A phenylalanine on a surface loop is the most distinctive residue of this site on a glutaredoxin from Euryarchaeota. The loop also carries a glutamate and a leucine, and follows a helix bearing a proline, another glutamate, an arginine and a methionine.

Target sequence: MDLRIFTTESCSKCERLKQYFLEKEIDFSEVDMTSPESRTELAMNEVFTLSAPVLNFGDEYYTISDLFLDSKLNKELLSGLEEEIDESG

Starting minibinder, 65 residues: SEEELEKKIKTLIFLLRVLPKKLIKFLKKGIDDKKARIKIKEIIEFMEVTISELPEAIKELEAMN

Structure prediction before any mutation:
Amino acid sequence: MDLRIFTTESCSKCERLKQYFLEKEIDFSEVDMTSPESRTELAMNEVFTLSAPVLNFGDEYYTISDLFLDSKLNKELLSGLEEEIDESG
Amino acid sequence: SEEELEKKIKTLIFLLRVLPKKLIKFLKKGIDDKKARIKIKEIIEFMEVTISELPEAIKELEAMN
């Protein structure tokens, strides 16, 4: 239902991911990845990365290694996620 | 603020209680499991950062008093 992006300050990969969804007119929320609440949530869901962005939809969390291939957005993953977002709407 | 710093300290302590349990979980899957090894390395790095942050947070709290 809700699409969330965990971000930090001065994060170029975060901006690239946000721009992808903005260009597709897909709504999302930004969440401060450094907050105590975010650190707790990510750890409880077994997301132990120190690096933003982290993308969340439903029970799934996607890290940099999922979201980027060779420094480029993983469009195959993201297009599959877009289909899931449409089906939940 | 002192309240925000105390909340941060409580979170770091909570993480230090949880992360070893998660580490043991992935160790039980075996070091030969590639996915488990990745999680183990991530957890260890996360613990190292958490451990390094706690003394600094305590010093900041002490400086406010």

All structures and binding outcomes here are computed predictions, with no experiment behind them.

Target residues are labelled as such, and all others belong to the binder. On helix 1, K7 and T11 rest on target P36, F14 and V18 meet target M44, and K22 and K25 pair with target E46. On helix 2, I43 and F46 lie against target F48, and E53 forms a salt bridge with target R39. This design is the first baseline.

The first mutant is L12N/I51A. L12, on helix 1, only grazes target R39, and I51, on helix 2, has no lasting target contact. The pair is predicted to strengthen binding and becomes the baseline. N12 still only grazes the arginine and A51 stays out of contact, so the contacts do not explain the gain. An amide may suit the neighbourhood of a charge better than leucine, but neither swap is isolated.

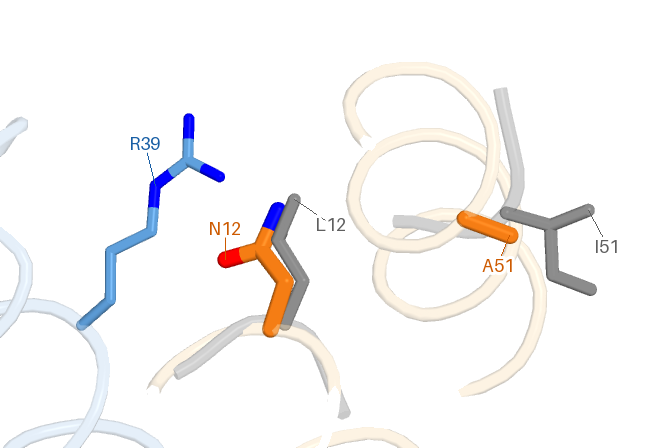
L12N/I51A near target R39, with old side chains in gray, new ones in orange and target residues in blue. Only one of the repeated predictions is pictured each time, with dashes for its possible hydrogen bonds; the text goes by what most predictions agree on, which may be fewer bonds.

K7R/V49I changes both helices. K7 leans on target P36 and forms a salt bridge with target E37, while V49 touches target L50. This mutant is expected to be a weaker binder and is dropped. I49 keeps the leucine contact and V18 gains one with target M44, but R7 hardly reaches target E37. Losing the lysine's contacts is a plausible cause, though the bulkier isoleucine may contribute.

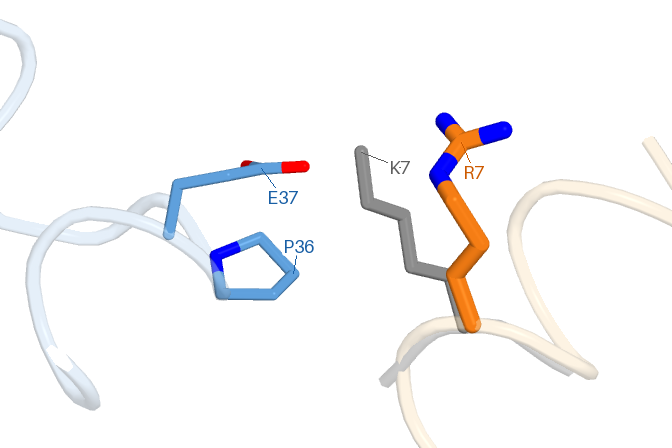
K7R beside target P36 and E37.

E45R/F46Q alters neighbours on helix 2. E45 brushes target L50, and in this baseline F46 lies against target R39 and L50. Predicted binding is about the same, so the baseline stays. Both new side chains touch target L50, and Q46 hydrogen-bonds to the backbone of target F48. L15 and T50 also engage target R39. These additions may offset the loss of the aromatic ring.

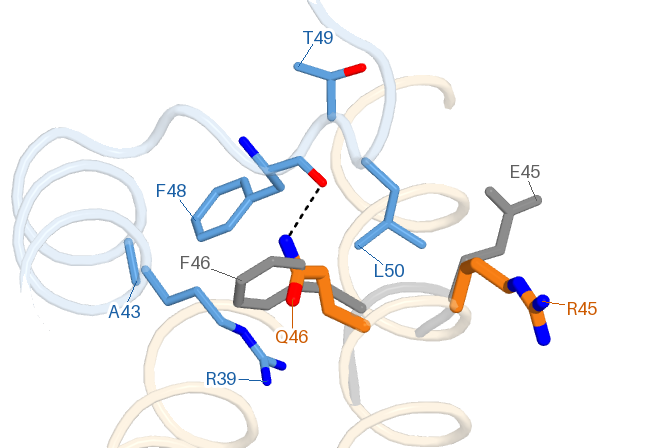
E45R/F46Q with target R39, A43, F48, T49 and L50.

Next comes K8M/E53N. K8, on helix 1, skims target P36, and E53, on helix 2, is salt-bridged to target R39. The swaps are predicted to weaken binding and are not kept. M8 remains peripheral, and N53 scarcely meets the arginine. N12, L15 and T50 all gain contacts with target R39, but these neutral partners may not replace a complementary charge.

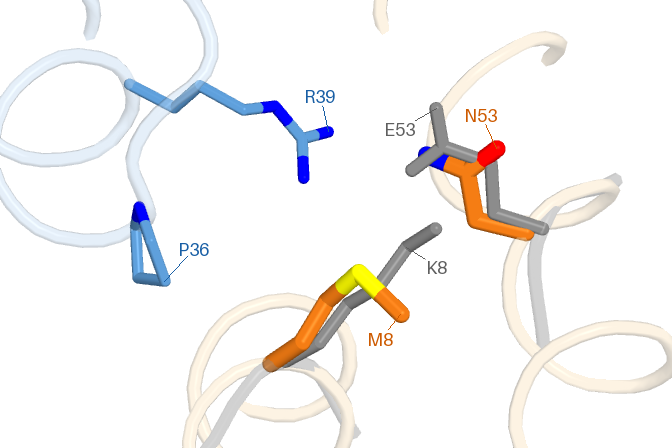
K8M/E53N with target P36 and R39.

In L19F/E53Q, the helix 1 leucine that sits against target F48 becomes aromatic, and the glutamate paired with target R39 becomes an amide. A much weaker binder is expected, and the baseline is unchanged. No reliable bound arrangement emerges, so there are no new contacts to read. Crowding at target F48 and the missing negative charge are both possible causes.

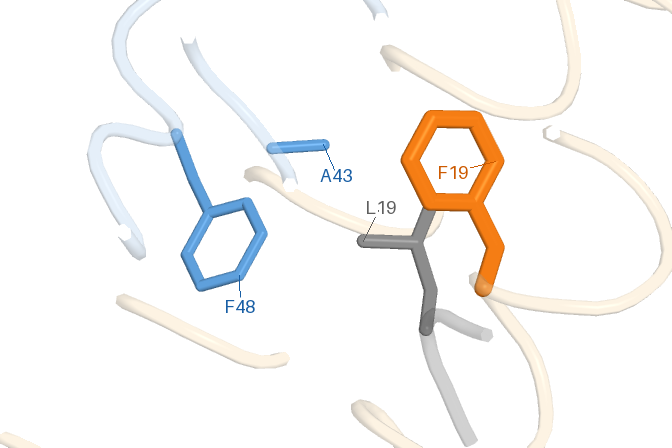
L19F near target A43 and F48.

N12L/F26Y restores the original leucine and adds a hydroxyl to a ring farther along helix 1. N12 lies at the fringe of target R39, and F26 rests on target E46. The prediction is weaker binding, so the mutant is set aside. Y26 keeps its packing and adds a hydrogen bond to target E46, while L12 stays marginal. The contacts do not account for the loss, although a preference for asparagine at position 12 would also fit the first mutant.

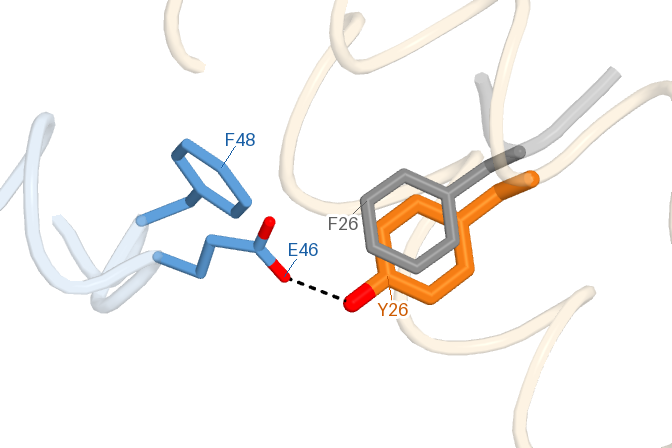
F26Y beside target E46 and F48.

L15H/K25R also stays within helix 1. L15 lightly touches target R39, T40 and A43, and K25 forms a salt bridge with target E46. These swaps are predicted to weaken binding greatly and are discarded. The binder can no longer be placed on the target with confidence. Since arginine preserves the charge at position 25, a polar ring facing the target helix is the likelier problem, but that is only an inference.

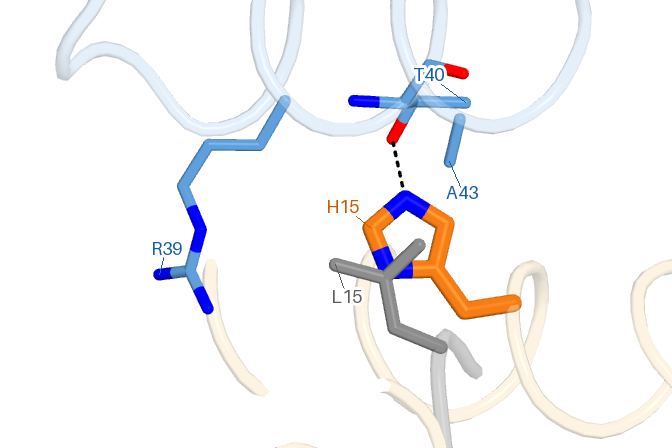
L15H with target R39, T40 and A43.

T50S removes a methyl group from a helix 2 residue with no persistent target contact. The mutant is expected to be a stronger binder and becomes the baseline. S50 itself only brushes target R39, but L15 now packs against that arginine, and F46 gains a backbone hydrogen bond to it and a contact with target A43. Meanwhile, K22 and F26 lose packing on target E46, as does K39 on target F48. The smaller side chain may let the binder settle closer to the target helix.

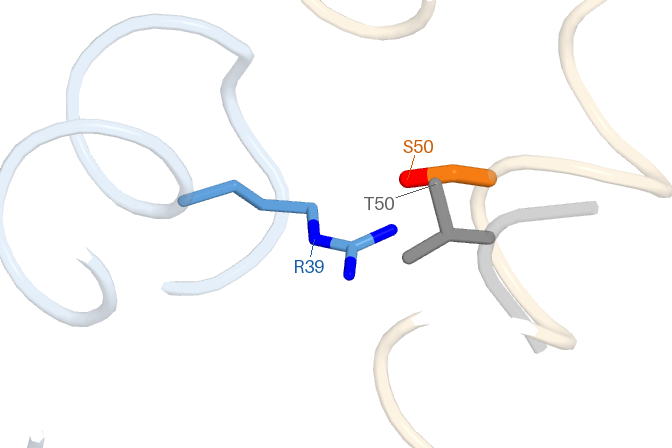
T50S near target R39.

K7R now appears alone, replacing the lysine that lies on target P36 and pairs with target E37. It is predicted to weaken binding sharply, and lysine stays. R7 holds the salt bridge but loses the proline contact, and the F46 backbone bond to target R39 disappears. N12 gains a hydrogen bond to that arginine, and F14 and L15 reach target T40. With charge conserved, the likely cost is in fit, as the broad guanidinium group may seat the helix differently.

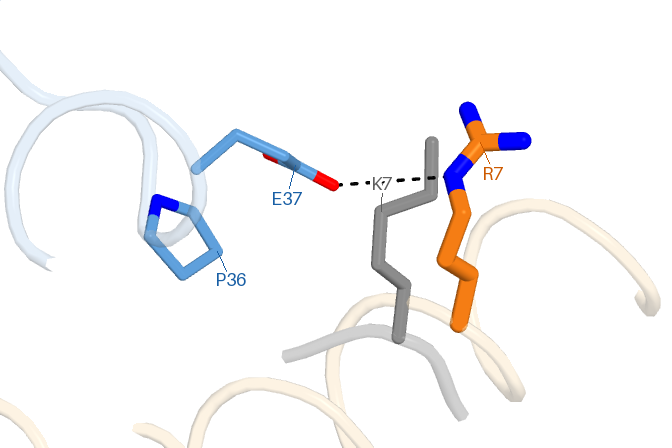
K7R with target P36 and E37.

T11V/F26Y follows, on helix 1. T11 sits on target P36, and F26 now only skirts target E46 and F48. This mutant is expected to be a far weaker binder and is not carried forward. V11 still meets the proline and Y26 hydrogen-bonds to target E46, while F46 loses target A43. Valine resembles threonine in shape but lacks its hydroxyl, which may matter near the charged residues of the target helix, though the contacts do not establish this.

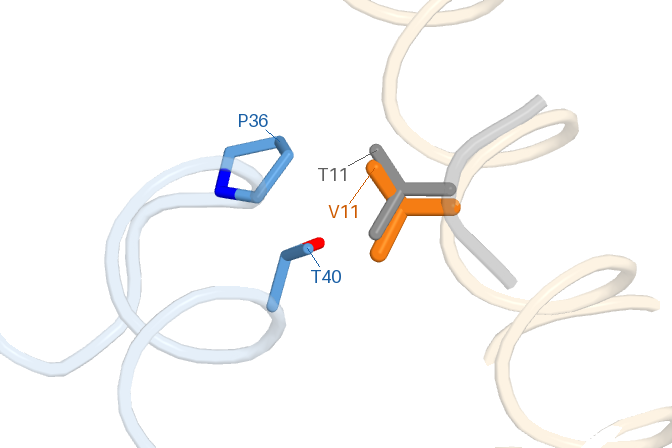
T11V near target P36 and T40.

F26Y/S52K combines the tyrosine swap with one on helix 2. F26 is at the edge of target E46 and F48, and S52 makes no regular target contact. Together they are predicted to strengthen binding, and both enter the baseline. Y26 hydrogen-bonds to target E46, while K52 remains off the interface. The hydroxyl suits a carboxylate, and lysine may favor the helix or complement the acidic target, so credit cannot be divided. The earlier losses with F26Y now point more toward N12L and T11V.

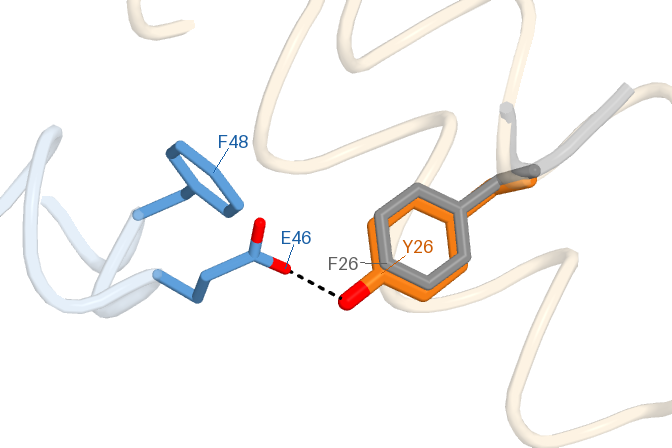
F26Y with target E46 and F48.

F46V shrinks the helix 2 residue that spans target R39, F48 and L50 and bonds to the arginine through its backbone. A weaker binder is expected, so phenylalanine remains. V46 still reaches target F48 and L50 but loses both interactions with target R39. V49 also leaves the arginine, although E53 pairs with it and F14 gains target T40. Valine is probably too short to bridge the target's helix and loop.

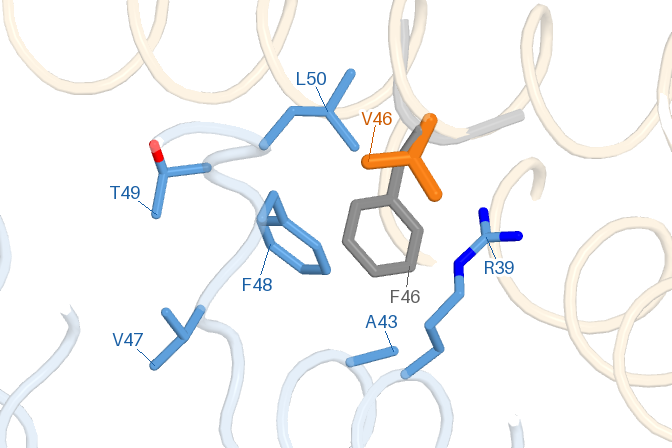
F46V among target R39, A43, V47, F48, T49 and L50.

K7R/T11V changes residues a turn apart on helix 1. Both rest on target P36, and K7 also packs and pairs with target E37. The combination is predicted to weaken binding and is dropped. R7 retains only the salt bridge, and V11 touches target P36 and E37. Helix 1 gains contacts with target T40 and M44, but F46 and S50 lose their hydrogen bonds to target R39. A shift here may therefore disturb helix 2.

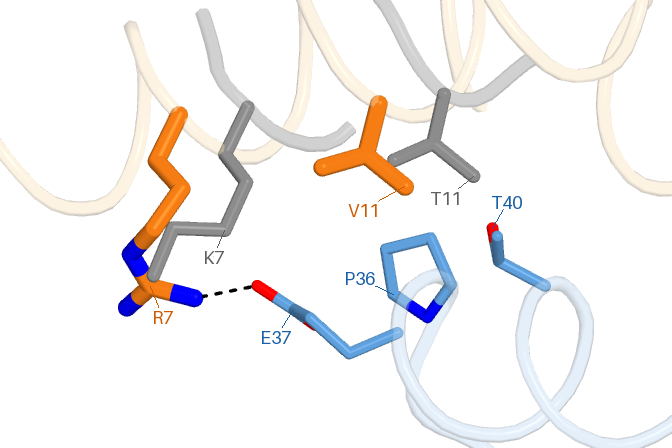
K7R/T11V with target P36, E37 and T40.

In T11V/F46V, valines replace the threonine on target P36 and the ring spanning target R39, F48 and L50. Predicted binding is much weaker, and the baseline holds. V11 keeps the proline contact, but V46, L15 and V49 all lack their earlier packing on target R39, even as E53 pairs with it. The loss exceeds that of F46V alone on the same baseline, suggesting that T11V has a cost of its own.

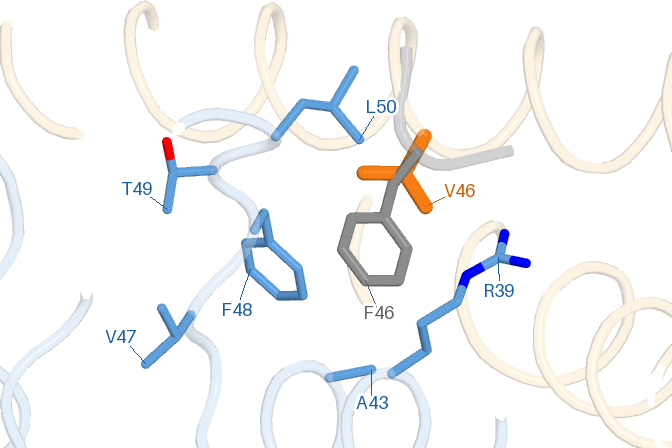
F46V with target R39, A43, V47, F48, T49 and L50.

K7R/P20R puts two arginines on helix 1. K7 touches target P36 and is salt-bridged to target E37, whereas P20 has no stable target contact. Binding is expected to be essentially unchanged, and neither swap is adopted. R7 keeps just the salt bridge, and R20 stays clear of the target. T11 gains a hydrogen bond to target E37, while those from K39 to target E46 and from F46 to target R39 are lost. Removing a proline may steady the helix enough to offset K7R.

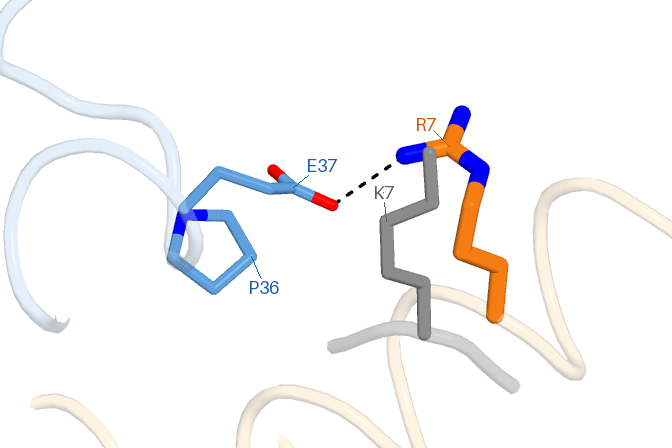
K7R near target P36 and E37.

E2K/E42Q replaces two acids. E2, at the start of helix 1, has no sustained target contact, and E42, on helix 2, lies against target F48. The mutant is expected to be a weaker binder and is not kept. K2 remains out of contact and Q42 keeps its packing. Elsewhere, K7 loses its contact with target P36 and its salt bridge, and F14 moves from target M44 to T40. A positive charge at the helix's amino end may unsettle it, though either swap could be responsible.

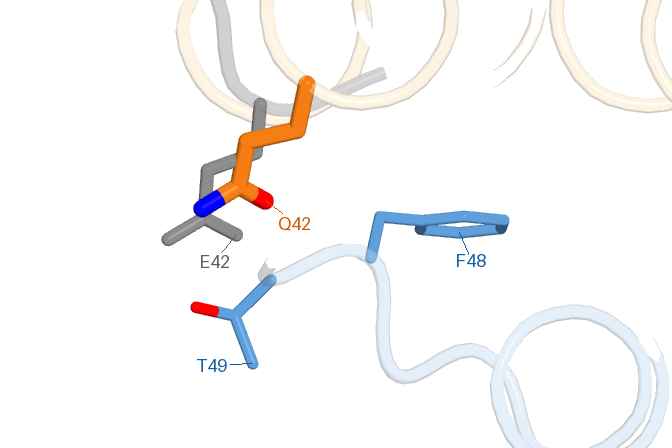
E42Q beside target F48 and T49.

The best design overall is the baseline reached with F26Y/S52K, carrying L12N/F26Y/T50S/I51A/S52K. It is expected to be a much stronger binder than the start, and its interface is modelled with confidence.

Final sequence: SEEELEKKIKTNIFLLRVLPKKLIKYLKKGIDDKKARIKIKEIIEFMEVSAKELPEAIKELEAMN

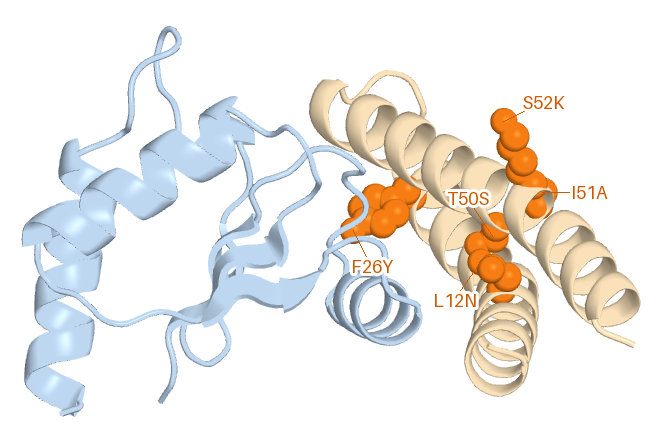
The whole final complex, with the target in pale blue, the binder in pale orange and side chains that differ from the start as orange spheres.

The predictions favor a binder that surrounds target R39, with hydrogen bonds from N12, S50 and the F46 backbone, and packing from L15, F46 and V49. Serine in place of threonine at position 50 is the only gain traced to a single swap. Position 46 appears to need reach: phenylalanine also covers target F48 and L50, glutamine is tolerated alongside E45R, and valine falls short. L19, K22, E42 and I43 supply the remaining aliphatic surface around target F48.

At target E46, the predictions favor positive charges and hydrogen-bond donors, with K22, K25 and Y26 engaging it and K39 reaching its backbone. At target P36 and E37, they favor lysine at position 7 and threonine at 11 over the similar-looking arginine and valine. They also caution against rings at positions 15 and 19, neutralizing E53, and E2K/E42Q, although each of these warnings rests on paired swaps.